Researcher: The binder covers a patch of strands, a neighbouring helix and nearby loops on a ferrous iron transporter FeoA-like domain-containing protein from Alphaproteobacteria.

The target sequence is: MTLDQLPLGTLARIDSVDWPALVPEEAQRLRALGLDEGAHIRLAYRGVFLARDPLAVEIGRMTVALRRVHARAMHVTPVGDDIADQSLTDVRV

The starting design, a 72-residue minibinder, is: SEEEVEREARRLVRKMEGRAQLTRDENGPPMLVVERGELSEEEERRFKRLLRRMMRLIGRLFEAWDERKAAQ

Predicted structure:
Amino acid sequence: MTLDQLPLGTLARIDSVDWPALVPEEAQRLRALGLDEGAHIRLAYRGVFLARDPLAVEIGRMTVALRRVHARAMHVTPVGDDIADQSLTDVRV
Amino acid sequence: SEEEVEREARRLVRKMEGRAQLTRDENGPPMLVVERGELSEEEERRFKRLLRRMMRLIGRLFEAWDERKAAQ
């Protein structure tokens, strides 16, 4: 599934990103923040007013505003129910 | 207007005292990053409210940017 389809509060892993579909300057910044293949993220906010409403994605201790069109370029796999803490406990191994 | 939205978004960023960044390159699209840091439960509740407001503003900035690009 794509990141824009992820239910709110669901933890997922980014499997792949269609980097050419992103605005280049944003892609560079997002990768520098860790929004890249293999990252664990959680959808924290989804706008509902317009079809292009942005998403808020949690990665580590940061929250990043993401365009809906960029979220569609990110393929994710849910990693289970309520395991945001699992992500944090695993990161330092 | 877009300028008013940007001004309000920058005001909210200032309230977060360096925990939020709003990119405003002359040639780049807007980008918002917020660091949640070590917050109490009380502070986190307030932080979430601020984040919701900022998300609405950033959404309007995304729309304005996309509309200008499409008009070109």

How do they meet?

Modeller: The binder's second strand pairs with the backbone of target T63 and A65, while its second helix lies across target Y45, P54 and R67. Every structure and binding outcome here is a computational prediction, not an observation.

Researcher: In the first round, how does L32->I alter binding?

Modeller: It erodes predicted binding, so the starting design remains the current lead. Binder L32 pairs its backbone with target A65 and packs against it, whereas the isoleucine version has no reliable pose. Branching beside the backbone may fit poorly here.

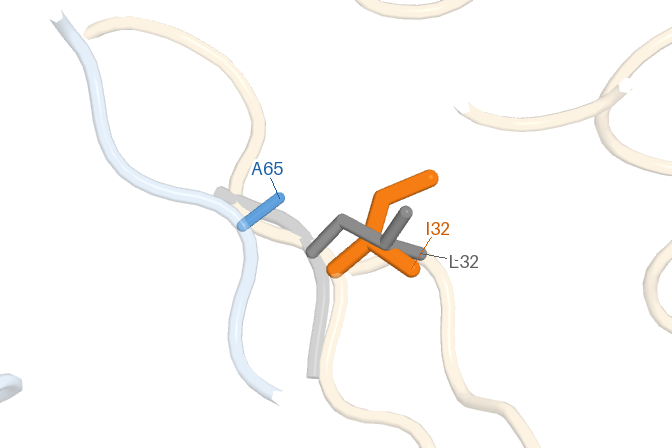
L32->I beside target A65, with the old side chain gray, the new one orange and the target's residues blue. Each close-up shows one of several predicted models, with close polar atoms joined by dashes; the text counts only contacts that most of the models share.

Researcher: What do V34->G, M55->F and W65->Y do to the strength of the complex?

Modeller: They are predicted to weaken it greatly, leaving no dependable pose. In the current lead, V34 pairs with target T63, M55 nestles among target Y45, P54, L55, A56 and A65, and W65 grazes target R67. Glycine might loosen the strand and phenylalanine crowd the pocket, but their effects cannot be separated.

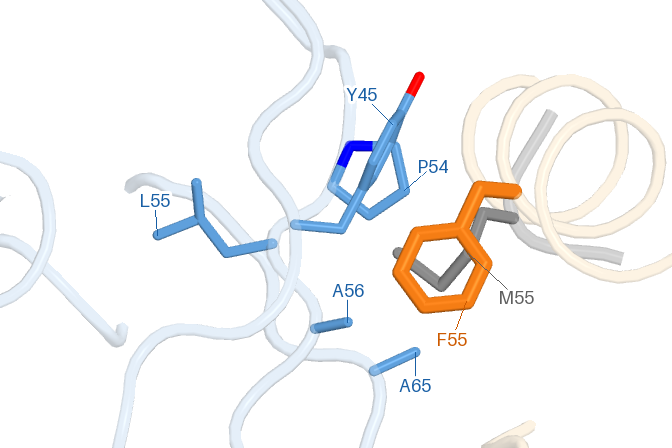
M55->F among target Y45, P54, L55, A56 and A65.

Researcher: Does R52->L on the binder tend to improve or spoil binding?

Modeller: It tends to improve predicted binding and enters the current lead. Both side chains rest on target Y45 from the second helix, and leucine probably offers that ring a better nonpolar partner.

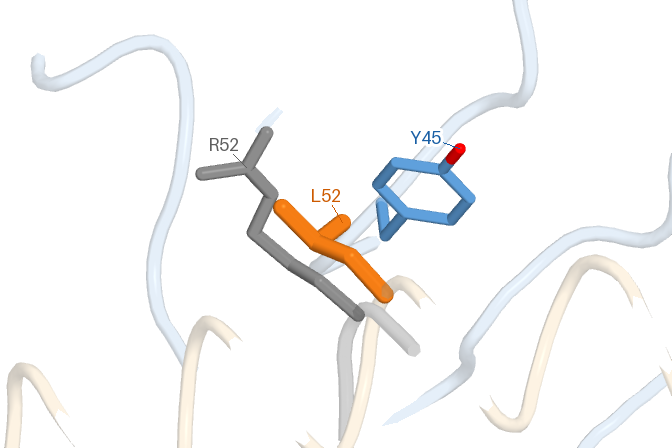
Binder R52->L beside target Y45.

Researcher: Does L32->W give better affinity than the current lead?

Modeller: No, poorer predicted affinity. Tryptophan retains the backbone bond and packing with target A65. Elsewhere, binder D25 gains a salt bridge to target R29 and binder W65 leaves target V23, so the larger ring may shift the fit.

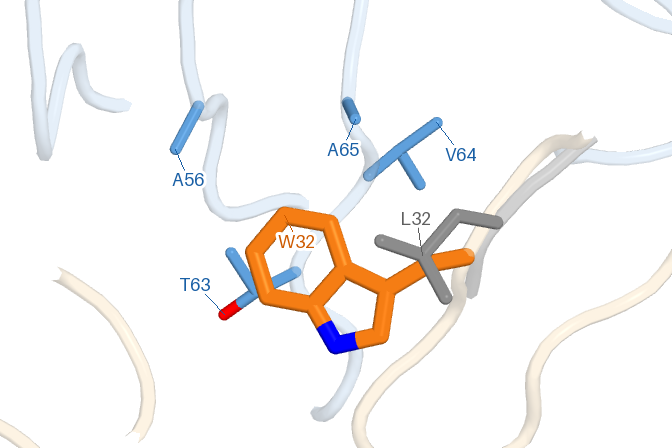
L32->W near target A56, T63, V64 and A65.

Researcher: Would V34->A, L52->S and R56->I be worth keeping?

Modeller: No, modelled binding declines. Alanine preserves the backbone bond to target T63, serine only brushes target Y45, and position 56 shifts its faint contact from target F49 to Y45. Binder I58 also leaves target A65. Lost nonpolar packing plausibly outweighs new contacts with target E25 and R61.

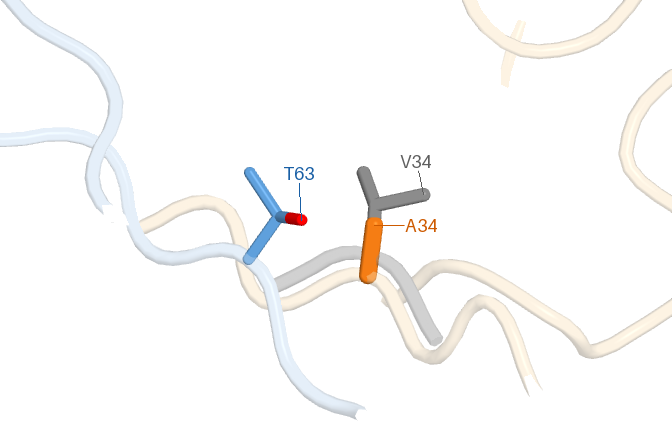
V34->A beside target T63.

Researcher: Would L32->E, F62->N and E63->K make the binder better?

Modeller: Probably not; the prediction looks worse. Binder E32 loses the backbone bond to target A65, N62 exchanges packing on target P54 for a hydrogen bond to target D53, and K63 loses a slight contact with target R52. Disrupted strand pairing and a positive charge near arginine could both contribute.

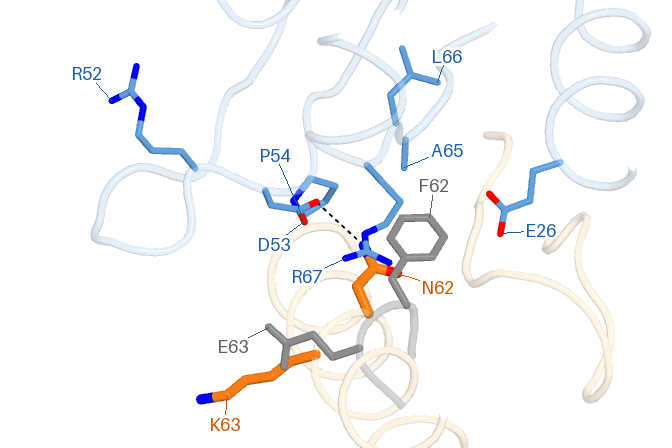
F62->N and E63->K near target R52, D53, P54 and R67.

Researcher: Briefly, how do V34->S, M55->Q and K69->R affect binding?

Modeller: They sharply erode predicted binding, and the binder cannot be placed confidently. Binder K69 only skims target E25, so likelier causes are serine destabilizing the strand beside target T63, or polar glutamine entering methionine's largely nonpolar pocket.

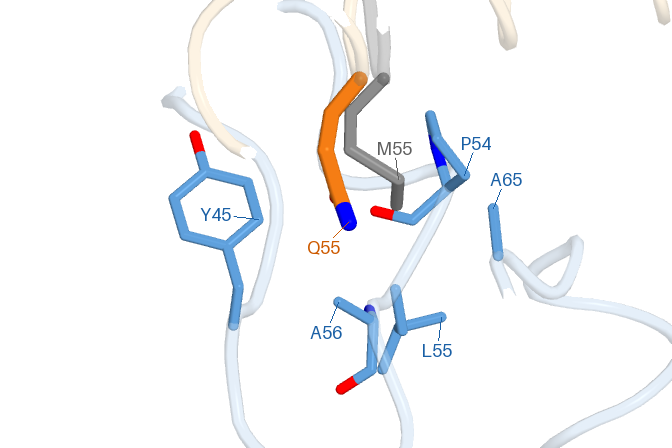
M55->Q among target Y45, P54, L55, A56 and A65.

Researcher: What does V33->I do to the complex?

Modeller: It weakens it in the prediction. This strand residue keeps its packing on target M62 and also reaches target L33, so the contacts do not explain the decline.

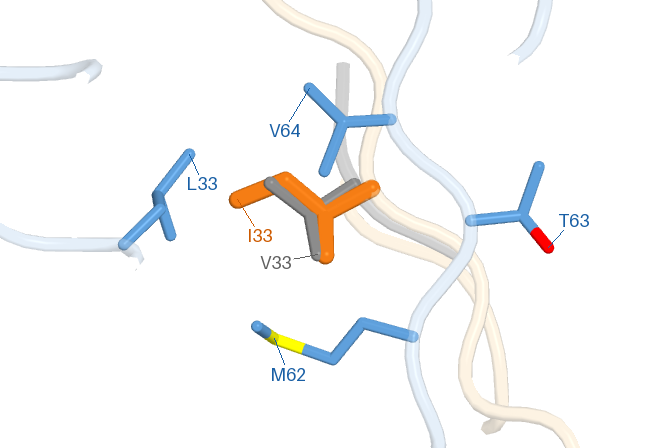
V33->I near target L33, M62, T63 and V64.

Researcher: Does L51->H tend to help or spoil binding?

Modeller: It is predicted to help greatly, and joins the current lead. Leucine at this second-helix position has no steady target contact in the preceding design, while histidine packs against target T63. Binder R36 also gains packing on target R61. A partly polar ring may suit threonine, which carries both a methyl and a hydroxyl group.

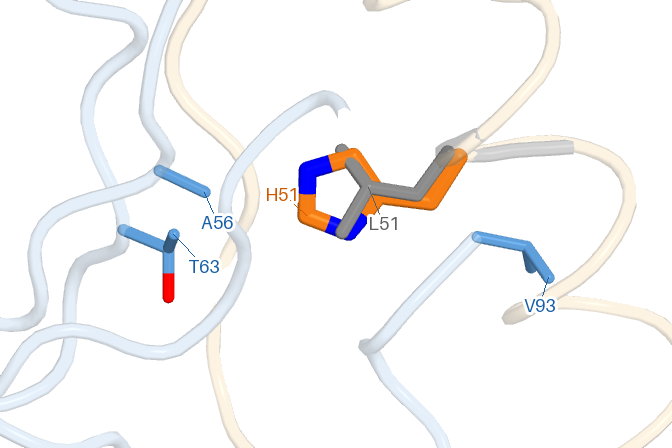
L51->H near target A56, T63 and V93.

Researcher: Does M55->W raise affinity above the current lead's?

Modeller: No, expected affinity is far poorer, with no trustworthy pose. Flexible methionine fits among target Y45, P54, L55, A56 and A65, where a large rigid ring probably cannot. Together with the phenylalanine and glutamine rounds, this suggests a need for something slender and nonpolar.

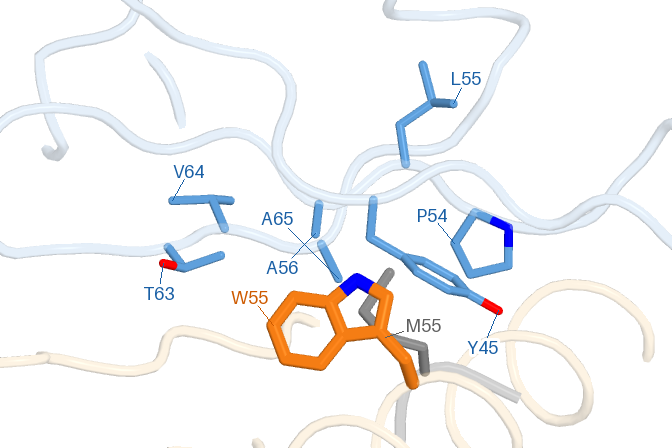
M55->W among target Y45, P54, L55, A56 and A65.

Researcher: If F62->W were adopted, would it be worth keeping?

Modeller: No, computed binding declines with this change. Binder F62 rests on target R67, and tryptophan extends that to target P54, A65 and L66. However, binder I58 loses target A65 and binder P29 loses target E25, so the ring may gain its reach at a cost to other packing.

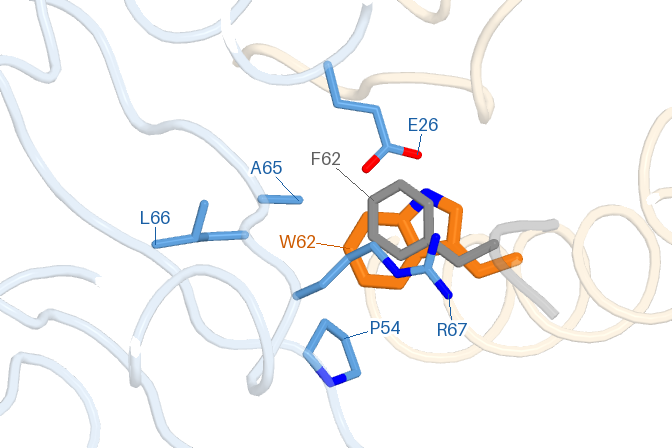
F62->W near target P54, A65, L66 and R67.

Researcher: Would G28->L, S40->P and F62->W together make the binder better?

Modeller: Probably, yes; predicted binding improves and all three carry forward. Binder L28 packs against target E25, E26 and R29, where glycine has no steady contact, though some nearby contacts lapse. Position 40 stays off the target, and W62 packs as in the previous round. Since tryptophan alone fares worse, the loop changes appear to make the difference, perhaps through leucine's packing or proline's stiffness.

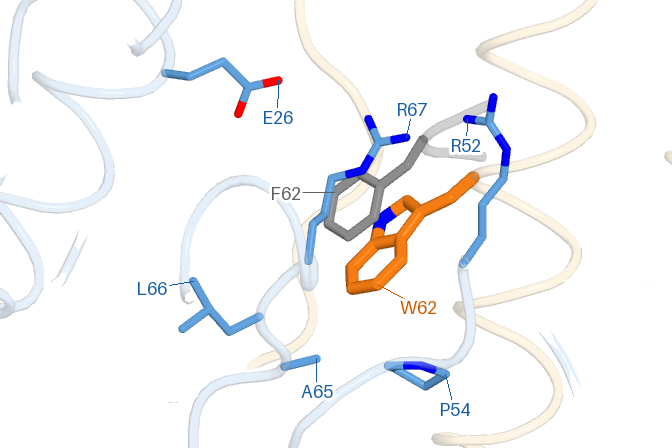
F62->W near target R52, P54, A65, L66 and R67.

Researcher: How do R7->A, D25->E and M31->L alter binding?

Modeller: They boost predicted binding and enter the current lead. Binder positions 7 and 25 have no steady target contact before or after, and L31 lies against target R29 and L33 just as methionine does. The contacts leave this gain unexplained.

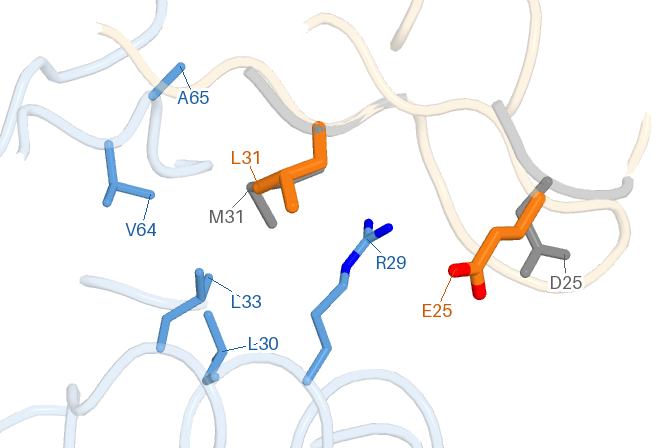
Binder M31->L and D25->E, shown with target R29, L30 and L33.

Researcher: What do P30->D, E35->Y and R36->W do to the strength of the complex?

Modeller: They weaken it greatly in the model. Binder D30 loses a faint contact with target R29, and Y35 picks up target M62. Binder W36 keeps the backbone bond to target R61 and adds a hydrogen bond to target T63, but forfeits arginine's salt bridge to target E58 and its bond to the target G60 backbone. That loss is a plausible cause, though it is not isolated.

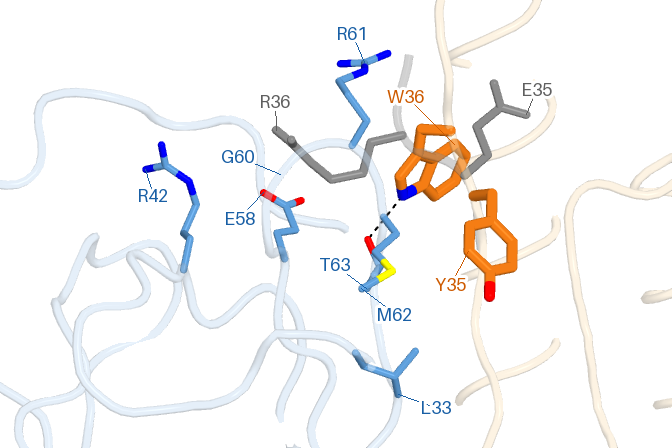
R36->W and E35->Y near target E58, G60, R61, M62 and T63.

Researcher: Does D66->K tend to improve or spoil binding?

Modeller: It is predicted to spoil it badly, and no convincing pose emerges. From the second helix, aspartate forms salt bridges with target R52 and R67. Lysine likely replaces that attraction with repulsion.

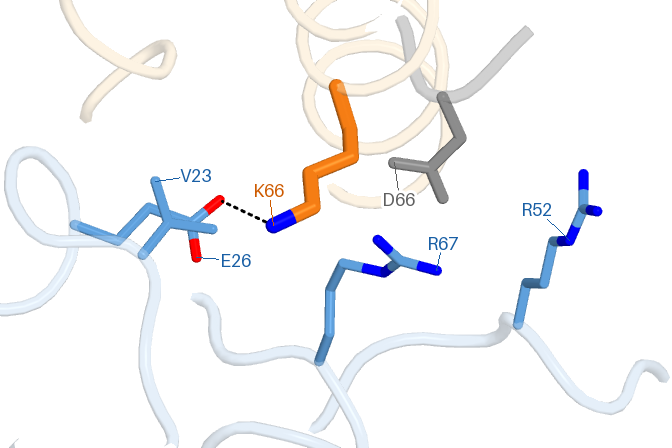
D66->K near target R52 and R67.

Researcher: Does G59->M give better affinity than the current lead?

Modeller: No, computed affinity is poorer. This helix glycine hardly touches target R52 and P54. Methionine packs on that proline, but binder E63 loses its packing and D66 its salt bridge with target R52, while binder K48 leaves target V91. The added bulk may displace the helix.

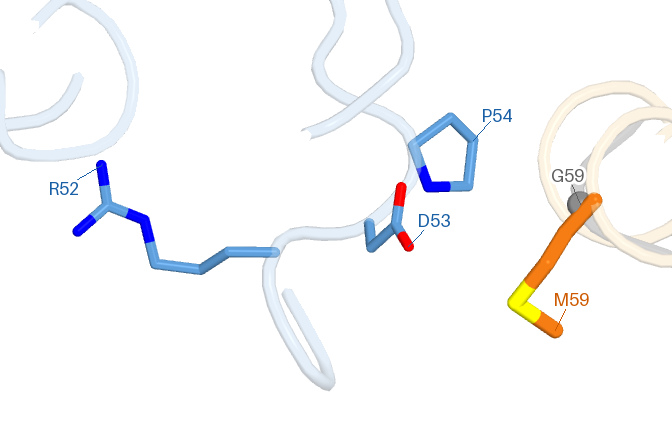
G59->M near target R52, D53 and P54.

Researcher: Would L31->M, L52->R and W65->F be worth adopting?

Modeller: No, predicted binding declines. Binder positions 31 and 65 keep their contacts, but arginine gives up leucine's packing on target Y45 and V93, and binder D66 loses its bridge to target R52. This fits the earlier preference for leucine at binder position 52, without singling it out.

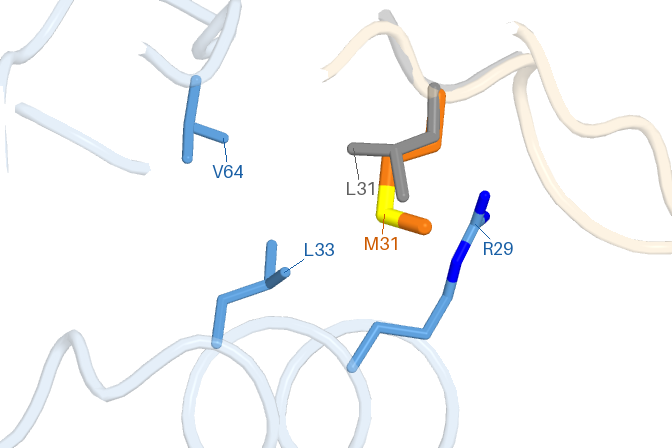
L31->M near target R29, L33 and V64.

Researcher: Would K48->L, R49->E and E63->Y improve the binder?

Modeller: Probably not; it looks worse in the model. Binder position 48 loses its packing on target V91, position 49 remains out of contact, and Y63 rests on target R52 as glutamate does. The lost packing, or removing a negative charge near that arginine, may matter.

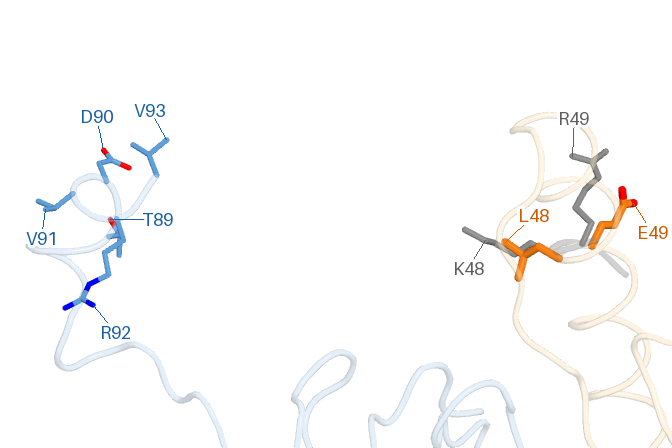
K48->L and R49->E near target D90, V91, R92 and V93.

Researcher: How does L28->H affect binding?

Modeller: It erodes expected binding. Histidine touches only target E25, whereas leucine also covers target E26 and R29, and binder D66 loses its bridge to target R52. Leucine probably fits better against the carbon stems of those charged helix residues.

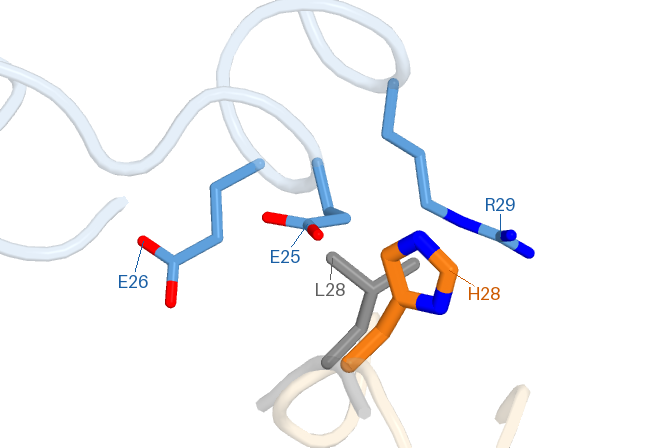
L28->H near target E25, E26 and R29.

Researcher: Which design is best overall?

Modeller: The one carrying R7->A, D25->E, G28->L, M31->L, S40->P, L51->H, R52->L and F62->W. It is predicted to bind far better than the start, with a confidently modelled interface.

Its sequence is: SEEEVEAEARRLVRKMEGRAQLTREENLPPLLVVERGELPEEEERRFKRLHLRMMRLIGRLWEAWDERKAAQ

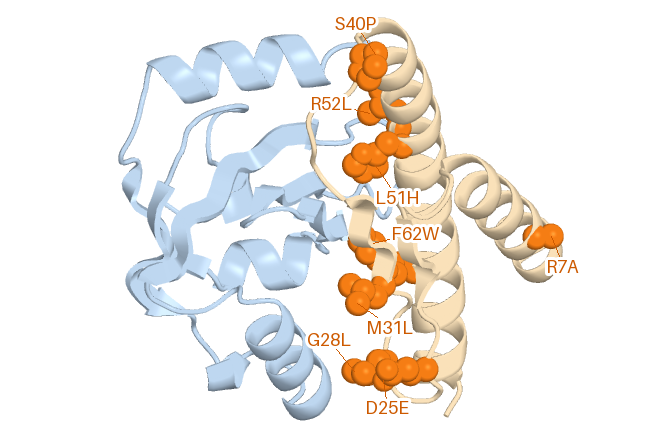
The whole final complex, with the target pale blue, the binder pale orange and side chains that differ from the start as orange spheres.

Researcher: What does this target want from a binder?

Modeller: The predictions favor a strand that pairs binder L32 and V34 with target A65 and T63, followed by an arginine at 36 facing target E58. Against the target's helix, they favor nonpolar packing from binder L28 and L31.

Along the binder's second helix, they favor histidine at 51 against target T63, leucine at 52 on target Y45, flexible methionine in the pocket at 55, and a negative charge at 66 for target R52 and R67. Binder position 62 suits an aromatic ring, though tryptophan comes out ahead only alongside the loop changes.

They argue against aromatic residues at binder position 55, positive charge at 66, extra bulk at 33 or 59, and replacing L32. An added contact does not by itself mean better predicted binding, especially when existing packing or salt bridges are lost.